# Single-residue variants of a minibinder against a Variovorax type III secretion chaperone

Target, a type III secretion system chaperone from Variovorax (possibly one domain of it): MNQSQFNGICEAAARALHVDPSKQDGRYSLSIDEVEVLMDFDDTEDGDALFFYIDLGDTDSHERAEVCEQLLQLNLRTHGTLRGAYAFNAGSSRALFCGELRDDEALDGEFVAEMLRFHLEETKTAREVIGLRASEGHGVLLTSVLA

Starting binder, a 73-residue helical minibinder: SAEEEFARVLGIIQENAEIARKADTAEARYLKMSISIRAIAKSGLDRAYKDELFEIVYVTFAQISKEAAERNN

This is the structural model for those sequences.
Amino acid sequence: MNQSQFNGICEAAARALHVDPSKQDGRYSLSIDEVEVLMDFDDTEDGDALFFYIDLGDTDSHERAEVCEQLLQLNLRTHGTLRGAYAFNAGSSRALFCGELRDDEALDGEFVAEMLRFHLEETKTAREVIGLRASEGHGVLLTSVLA
Amino acid sequence: SAEEEFARVLGIIQENAEIARKADTAEARYLKMSISIRAIAKSGLDRAYKDELFEIVYVTFAQISKEAAERNN
């Protein structure tokens, strides 16, 4: 896949998702229902591959070992359902899902949009747990442990 | 009609699910799921019908992957 093909696919996917894409350094960022997705591509001779990175949130309030254990457990549960892996970016302290779309047929914007929707839904629980959405309220941590 | 197109795409999903249940690898199961999503994407169905088929794909293939993991120690 070359830059021109990738640009066309990302623009078409953004239209199908009804979002305005942001382009920087040959990469595309999409904000889909307030979830940030970074898109990149593989320009090697091995074939067409589109990479996407779904932001799962900031992990600064978590102990590093606990975050990594949760990500490994998520990888075990999603084995065979998703092509990708949950990961941790130490530089940003953010958790993410790193995915790949390979094209057995030519990639197009509608297909990419539907695959992004699928992966956004699949990663929703992880985003809620790892990004601290479920624990942002102080009342959750003490009272729920009493059982 | 929309109902006929929905039934056609649902049939594709069901056929791919049957193949995926027999598949020996996670990659083969993912491929069938991906083909099923492409069939939804290429359909002329309204968003509401596509969302319903998408939910069927998600639930069906998540269960297939869970069952496959239980078979493999």
């Amino acid at each position: 896949m070359n830059q021109s093909q990738f640009n066309g696919i990302c623009e078409a996917a953004a239209r199908a998702l009804h979002v305005d894409p942001s382009k920087q350094d040959g990469r595309y960022s999409l904000s889909i229902d307030e979830v940030e997705v970074l898109m990149d591509f593989d320009d090697t001779e091995d074939g067409d591959a589109l990479f996407f990175y779904i932001d799962l949130g900031d992990t600064d309030s978590h102990e590093r070992a606990e975050v990594c254990e949760q990500l490994l457990q998520l990888n075990l549960r999603t084995h065979g359902t998703l092509r990708g892996a949950y990961a941790f970016n130490a530089g940003s302290s953010r958790a993410l899902f790193c995915g790949e779309l390979r094209d057995d047929e030519a990639l197009d914007g509608e297909f990419v949009a539907e695959m992004l929707r699928f992966h956004l839904e699949e990663t929703k629980t992880a985003r809620e747990v790892i990004g601290l959405r479920a624990s942002e309220g102080h009342g959750v941590l003490l009272t729920s442990v009493l059982a | 009609s929309a109902e006929e197109e929905f039934a056609r795409v649902l049939g594709i999903i069901q056929e791919n699910a049957e193949i995926a249940r027999k598949a020996d690898t996670a990659e083969a199961r993912y491929l069938k799921m991906s083909i099923s999503i492409r069939a939804i994407a290429k359909s002329g169905l309204d968003r509401a019908y596509k969302d319903e088929l998408f939910e069927i794909v998600y639930v069906t293939f998540a269960q297939i992957s869970k069952e496959a993991a239980e078979r493999n120690n």

The target site combined the hydrophobic helical residues Phe111, Met115 and Phe118 with many acidic ones, including Asp104, Glu105, Glu110, Glu114, Glu121 and Glu122. It also contained Arg117 and a loop running from Gly80 to Arg83.

All structures and binding effects described here were predicted by computation, and none was measured in the laboratory. In each round, one edit was made to the current lead, the best binder so far, and the variant was ranked against it.

## 1. Arg47→Trp

Binder Arg47, in helix 3, was replaced with a large aromatic residue. The starting design had no dependable placement on the target, so the arginine's partners were unknown. The modelled interface deteriorated, and the edit was dropped. The variant also lacked a reliable pose, leaving no contacts to explain the result.

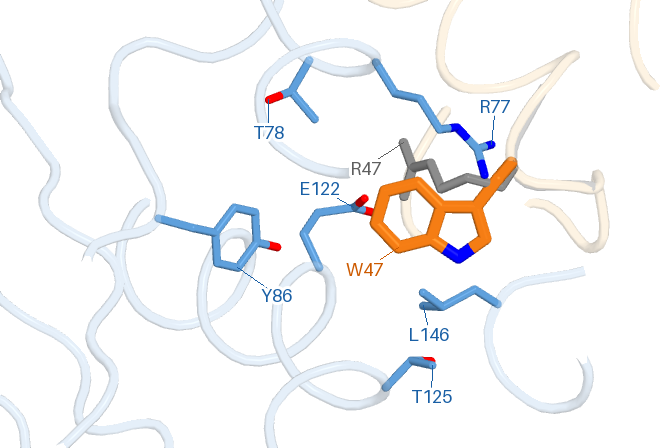
Arg47→Trp near target Arg77, Thr78, Tyr86 and Glu122, with the earlier binder laid onto the variant's pose (old side chain gray, new one orange, target residues blue). These views use one predicted model apiece and draw its polar contacts as dashes; a bond that most other predictions lack is treated as absent in the text.

## 2. Lys50→Ile

A branched hydrophobic side chain replaced binder Lys50, a helix 3 residue whose contacts could not be assigned. This was expected to reduce affinity and was not kept. The binder's placement stayed uncertain, as did the cause.

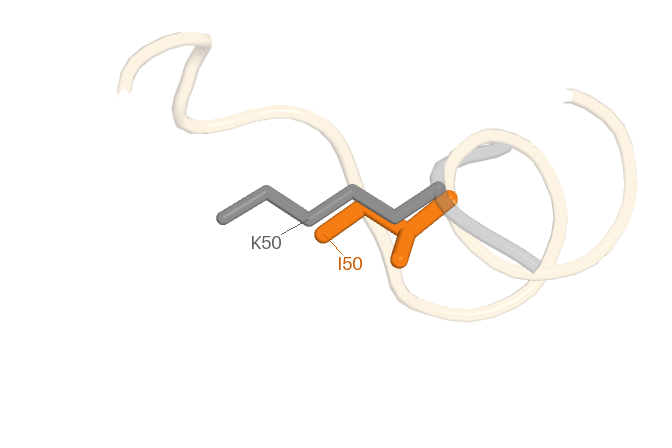
Lys50→Ile, with the earlier binder laid onto the variant's pose and no target residue near enough to draw.

## 3. Tyr30→Ile

In helix 2, binder Tyr30, with no established partners, gave way to isoleucine. The modelled interface worsened, so tyrosine stayed. No trustworthy pose emerged to show whether the lost ring or hydroxyl mattered.

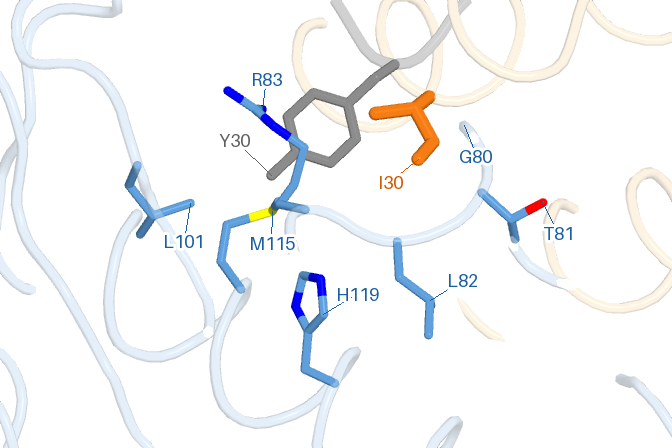
Tyr30→Ile beside target Leu82, Arg83, Leu101 and Met115.

## 4. Arg38→Glu

This edit reversed the charge of binder Arg38 in helix 2, whose contacts were undetermined. Predicted affinity fell, and arginine was retained. The variant could not be placed reliably, so repulsion from the acidic site was only a possible reason.

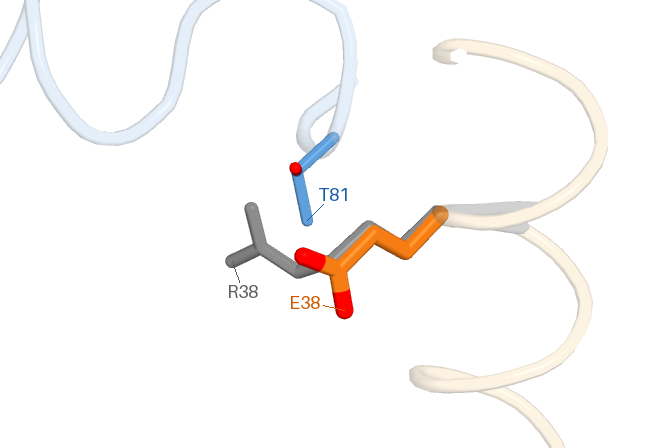
Arg38→Glu near target Thr81, with the earlier binder superposed on the variant's pose.

## 5. Tyr30→Asn

Binder Tyr30, still without assigned contacts, was changed to a small polar amide. The edit was expected to reduce affinity and was discarded. The pose remained unresolved, although the isoleucine and asparagine results together suggested a preference for a large aromatic residue.

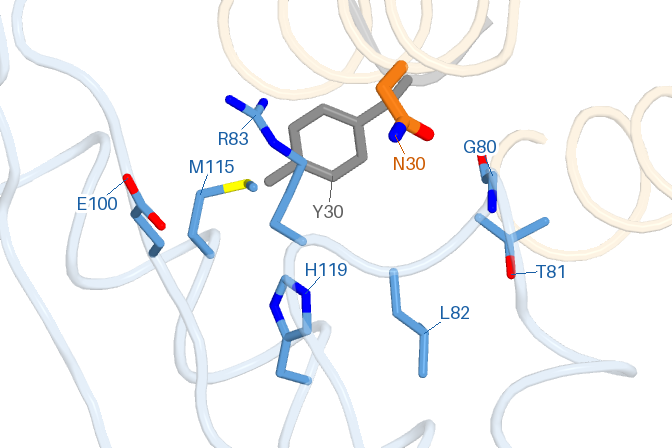
Tyr30→Asn beside target Leu82, Arg83, Glu100 and Met115.

## 6. Lys50→Asn

Neutral, polar asparagine replaced binder Lys50, which had no known target partner. The modelled interface deteriorated, and lysine stayed. Both replacements here removed a positive charge, which may have mattered against an acidic site, but no dependable pose supported that inference.

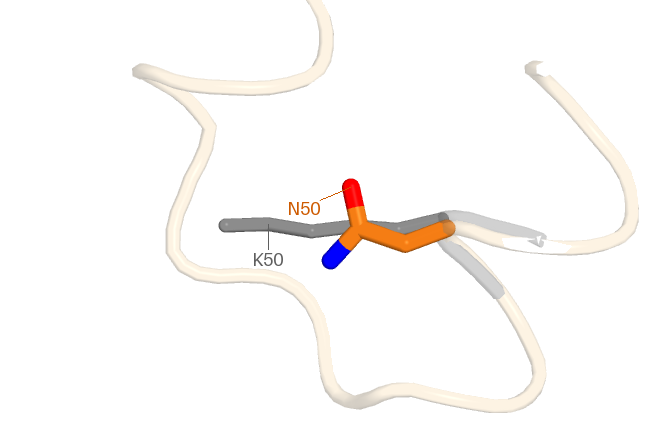
Lys50→Asn, with the earlier binder superposed on the variant's pose and no target residue within drawing range.

## 7. Ser34→Leu

Binder Ser34, a helix 2 residue with undefined contacts, became a bulkier, nonpolar leucine. Weaker binding was predicted, and the edit was set aside. With the placement still uncertain, the added bulk could not be separated from the lost hydroxyl as a cause.

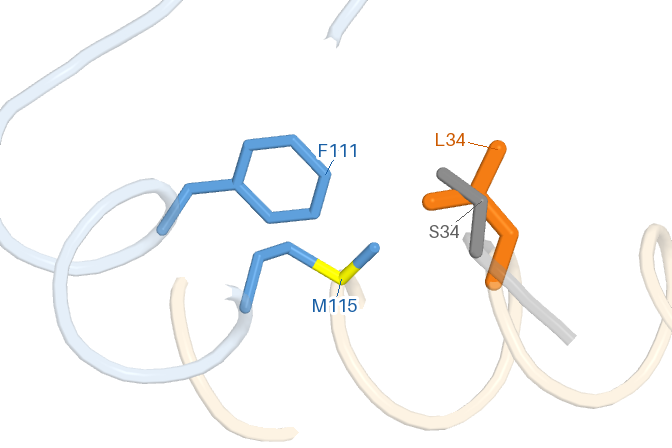
Ser34→Leu near target Phe111 and Met115.

## 8. Ile37→Tyr

Tyrosine took the place of binder Ile37 in helix 2, whose partners were also unknown. The modelled interface worsened, leaving the starting design as the current lead. A larger side chain with a polar tip may have fitted poorly, though the pose was too uncertain to tell.

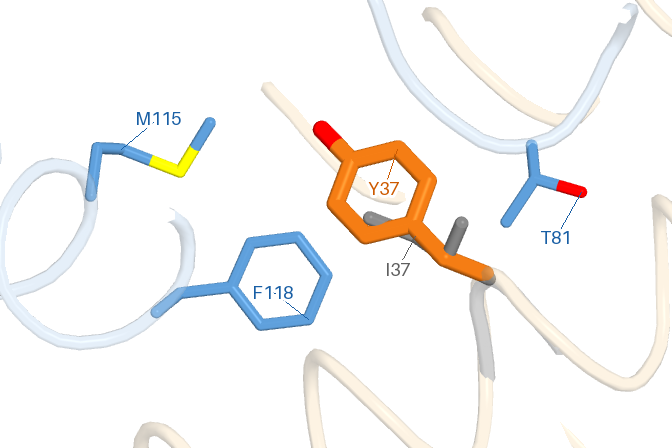
Ile37→Tyr near target Thr81, Met115 and Phe118, with the earlier binder laid onto the variant's pose.

## 9. Phe54→Leu

Binder Phe54, in helix 3 and without assigned contacts, was exchanged for a smaller hydrophobic residue. The modelled interface improved greatly, and the variant became the current lead. The binder now adopted a well-defined pose, with Leu54 resting against target Phe118. Leucine probably supplied a nonpolar surface that fitted this ring, where the bulkier phenylalanine may have kept the helices from seating.

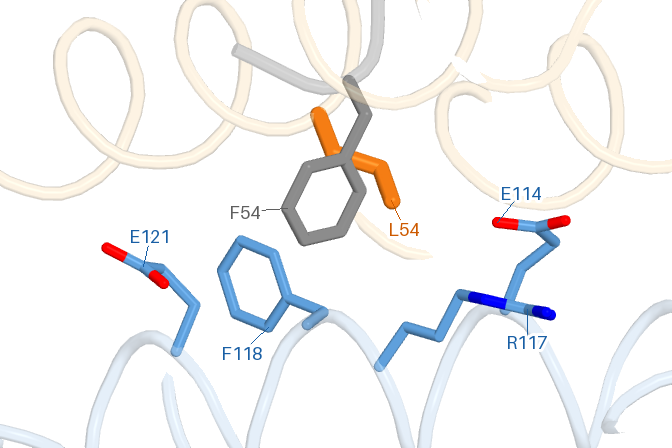
Phe54→Leu among target Glu114, Arg117, Phe118 and Glu121.

## 10. Ile35→Asp

An acidic side chain replaced binder Ile35, a helix 2 residue that made no persistent contact with the target. The edit was expected to enhance affinity and was carried forward alongside Leu54.

Asp35 had no consistent partner either. Elsewhere, binder Tyr30 gained packing and a hydrogen bond with target Glu105, while binder Glu27 came near the similarly charged target Asp104. The benefit therefore seemed indirect, perhaps a shift of helix 2 in which the new tyrosine contacts outweighed any repulsion.

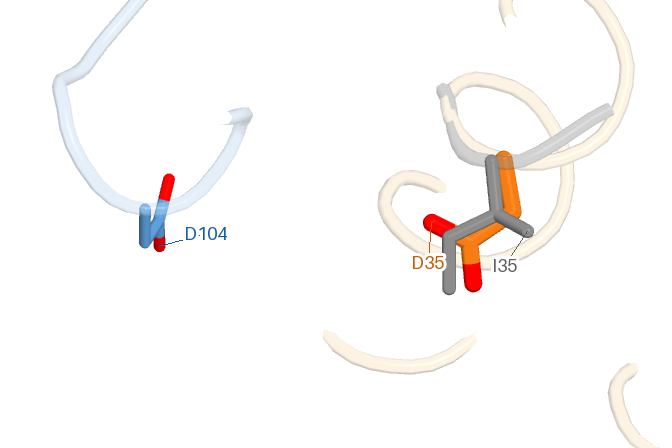
Ile35→Asp shown with target Asp104.

## 11. Leu54→Gly

Binder Leu54, which lay against target Phe118, was changed to glycine. The modelled interface deteriorated sharply, so leucine was retained. The variant no longer had a reliable placement. Glycine offers no side chain for packing and tends to destabilize helices, and either effect could have contributed. Taken with phenylalanine, it suggested that this position needed a hydrophobic residue of intermediate size.

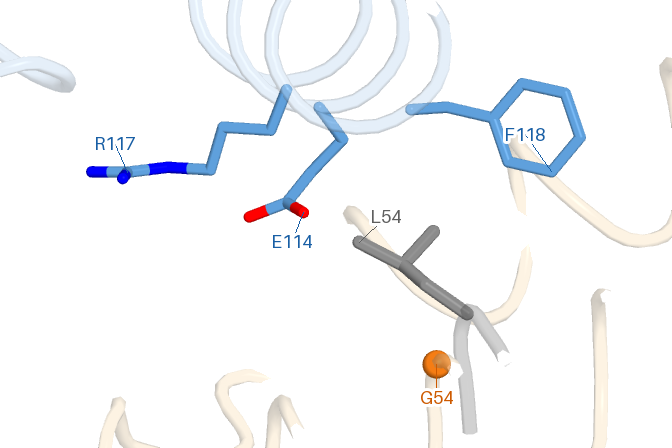
Leu54→Gly near target Glu114, Arg117 and Phe118, with the variant laid onto the earlier design's pose.

## 12. Ser65→Asn

Binder Ser65 in helix 3, hydrogen-bonded to target Thr81, was replaced with asparagine. Predicted affinity rose, and this variant, carrying Leu54, Asp35 and Asn65, became the current lead.

Asn65 packed against Thr81 in place of the hydrogen bond, and binder Met33 lost its own contact with that threonine. The longer amide may have fitted the target loop better, although the contacts alone did not clearly account for the gain.

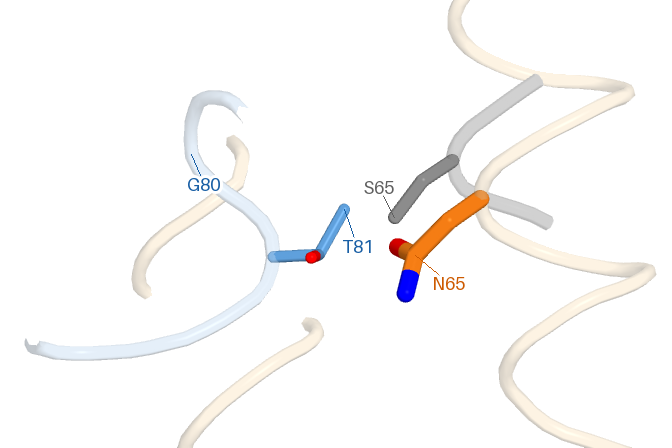
Ser65→Asn beside target Gly80 and Thr81.

## 13. Leu31→Asn

Asparagine replaced binder Leu31, a helix 2 residue that only grazed target Arg83, Asp104 and Glu105. The modelled interface was about as good as before, and the current lead stood.

Asn31 formed a hydrogen bond to target Arg83, and binder Arg38 gained a salt bridge with target Glu105. Polar groups must give up interactions with water in order to pair, which may explain why these additions brought no net benefit.

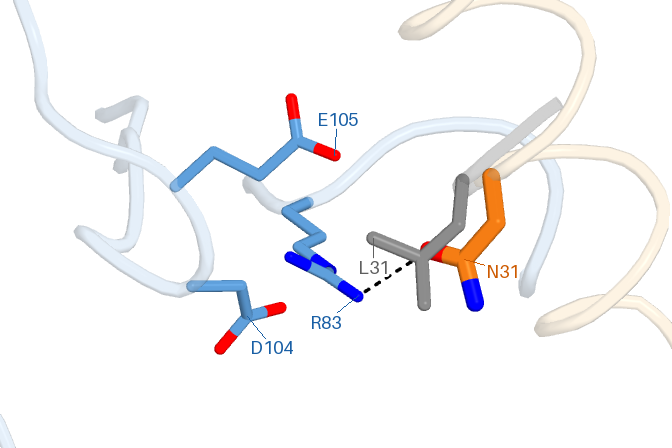
Leu31→Asn beside target Arg83, Asp104 and Glu105.

## 14. Tyr58→Ser

Binder Tyr58, in helix 3, packed against target Phe118 and Glu122 before being changed to serine. Little change in affinity was expected, and the edit was not adopted. Ser58 still contacted Phe118 and formed a hydrogen bond to Glu122. That bond may have compensated for the lost ring surface.

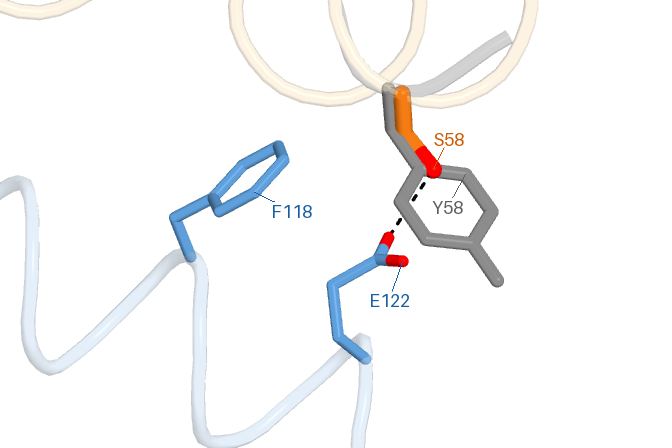
Tyr58→Ser next to target Phe118 and Glu122.

## 15. Ile37→Lys

Lysine was substituted for binder Ile37, which nestled among target Phe111, Glu114, Met115 and Phe118. The edit was expected to reduce affinity severely and was rejected. The binder lost its well-defined pose. Despite the nearby glutamate, burying a charge among these hydrophobic residues was probably costly. The earlier tyrosine result, though obtained on the starting design, also fitted a preference for a compact nonpolar side chain.

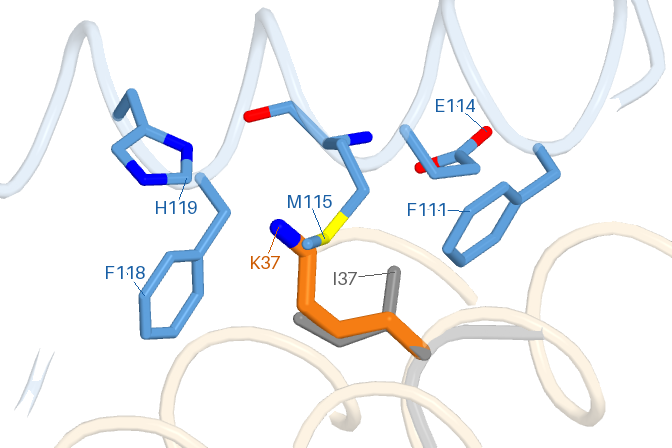
Ile37→Lys among target Phe111, Glu114, Met115 and Phe118, with the variant superposed on the earlier design's pose.

## 16. Ser34→Ala

Binder Ser34, which both packed against target Glu105 and hydrogen-bonded to it, became alanine. A large deterioration of the modelled interface followed, and serine was kept.

Ala34 merely brushed target Phe111, while binder Val57 gained a contact with target Phe118. Alanine is close to serine in size and favors helices, so the missing hydroxyl was the likeliest cause. Leucine, tried earlier, also lacked this hydrogen-bond donor.

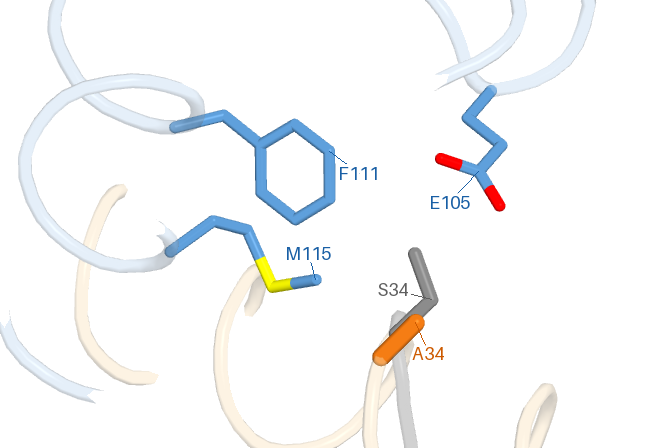
Ser34→Ala near target Glu105, Phe111 and Met115.

## 17. Asn65→Asp

Binder Asn65, resting on target Thr81, was exchanged for its acidic counterpart. Predicted affinity dropped steeply, and the current lead was unchanged.

Asp65 made only glancing contact with target Thr78, and binder Ala26 lost its packing against target Gly80. Since aspartate and asparagine are similar in shape, the result pointed to the added charge or the loss of a hydrogen-bond donor. Serine and asparagine are both neutral donors, and both fared better beside this loop.

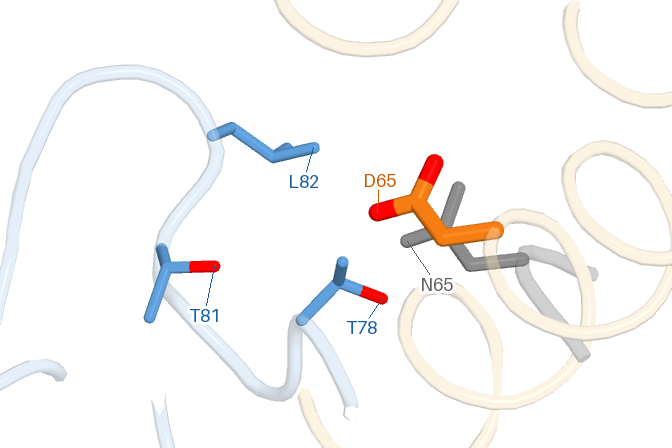
Asn65→Asp beside target Thr78, Thr81 and Leu82.

## 18. Leu31→Met

Flexible methionine replaced binder Leu31, which lightly touched target Arg83, Asp104 and Glu105. The modelled interface neither improved nor deteriorated appreciably, so leucine stayed. Met31 packed against Asp104 and Glu105. The similar showing of leucine, asparagine and methionine suggested a tolerant position at the edge of the interface.

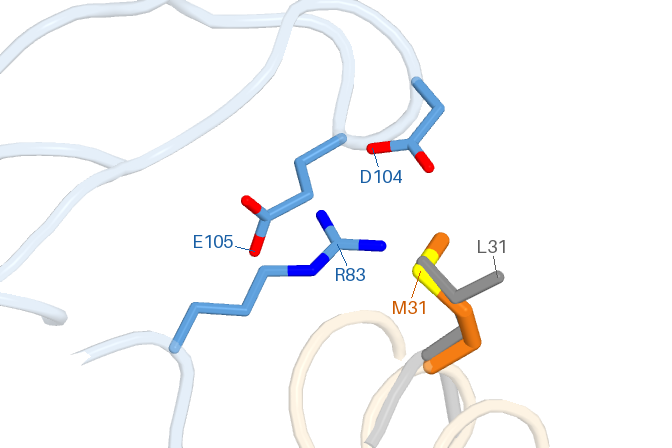
Leu31→Met beside target Arg83, Asp104 and Glu105.

## The best design and what the predictions favored

The variant from round 12, Ile35→Asp/Phe54→Leu/Ser65→Asn, was the overall best, with a confidently modelled interface that ranked far above the start.

Its sequence: SAEEEFARVLGIIQENAEIARKADTAEARYLKMSDSIRAIAKSGLDRAYKDELLEIVYVTFAQINKEAAERNN

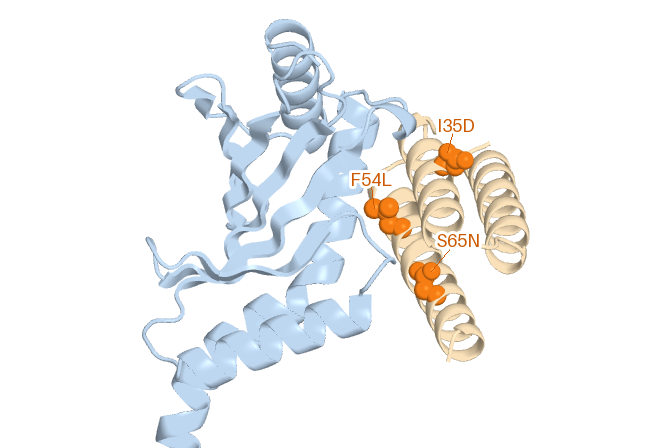
The whole final complex, with the target pale blue, the binder pale orange and the side chains that differ from the start as orange spheres.

The predictions favored covering the target's hydrophobic patch with medium-sized aliphatic side chains. Binder Ile37 lay against target Phe111, Met115 and Phe118, and binder Leu54 against target Arg117 and Phe118. Binder Met33 and Tyr58 added packing on Phe118, although serine served about equally well at position 58.

Around this patch, the models favored hydrogen-bond donors facing target Glu105. These were the hydroxyls of binder Ser34 and Tyr30, together with binder Arg38, which bonded to the glutamate's backbone. Tyr30 also packed against target Leu82, Arg83 and Met115. Salt bridges joined binder Arg47 to target Glu114 and binder Glu27 to target Arg83. The evidence for keeping binder Tyr30, Arg38, Arg47 and Lys50 was less direct, because they were varied only before a reliable pose existed.

Beside target Thr81, the preferred residue at binder position 65 was a neutral amide. Aspartate was favored over isoleucine at binder position 35, apparently indirectly, and position 31 accepted varied chemistry. The predictions argued against aromatic or charged residues at binder position 37, phenylalanine or glycine at 54, loss of the hydroxyl at 34, and a negative charge at 65.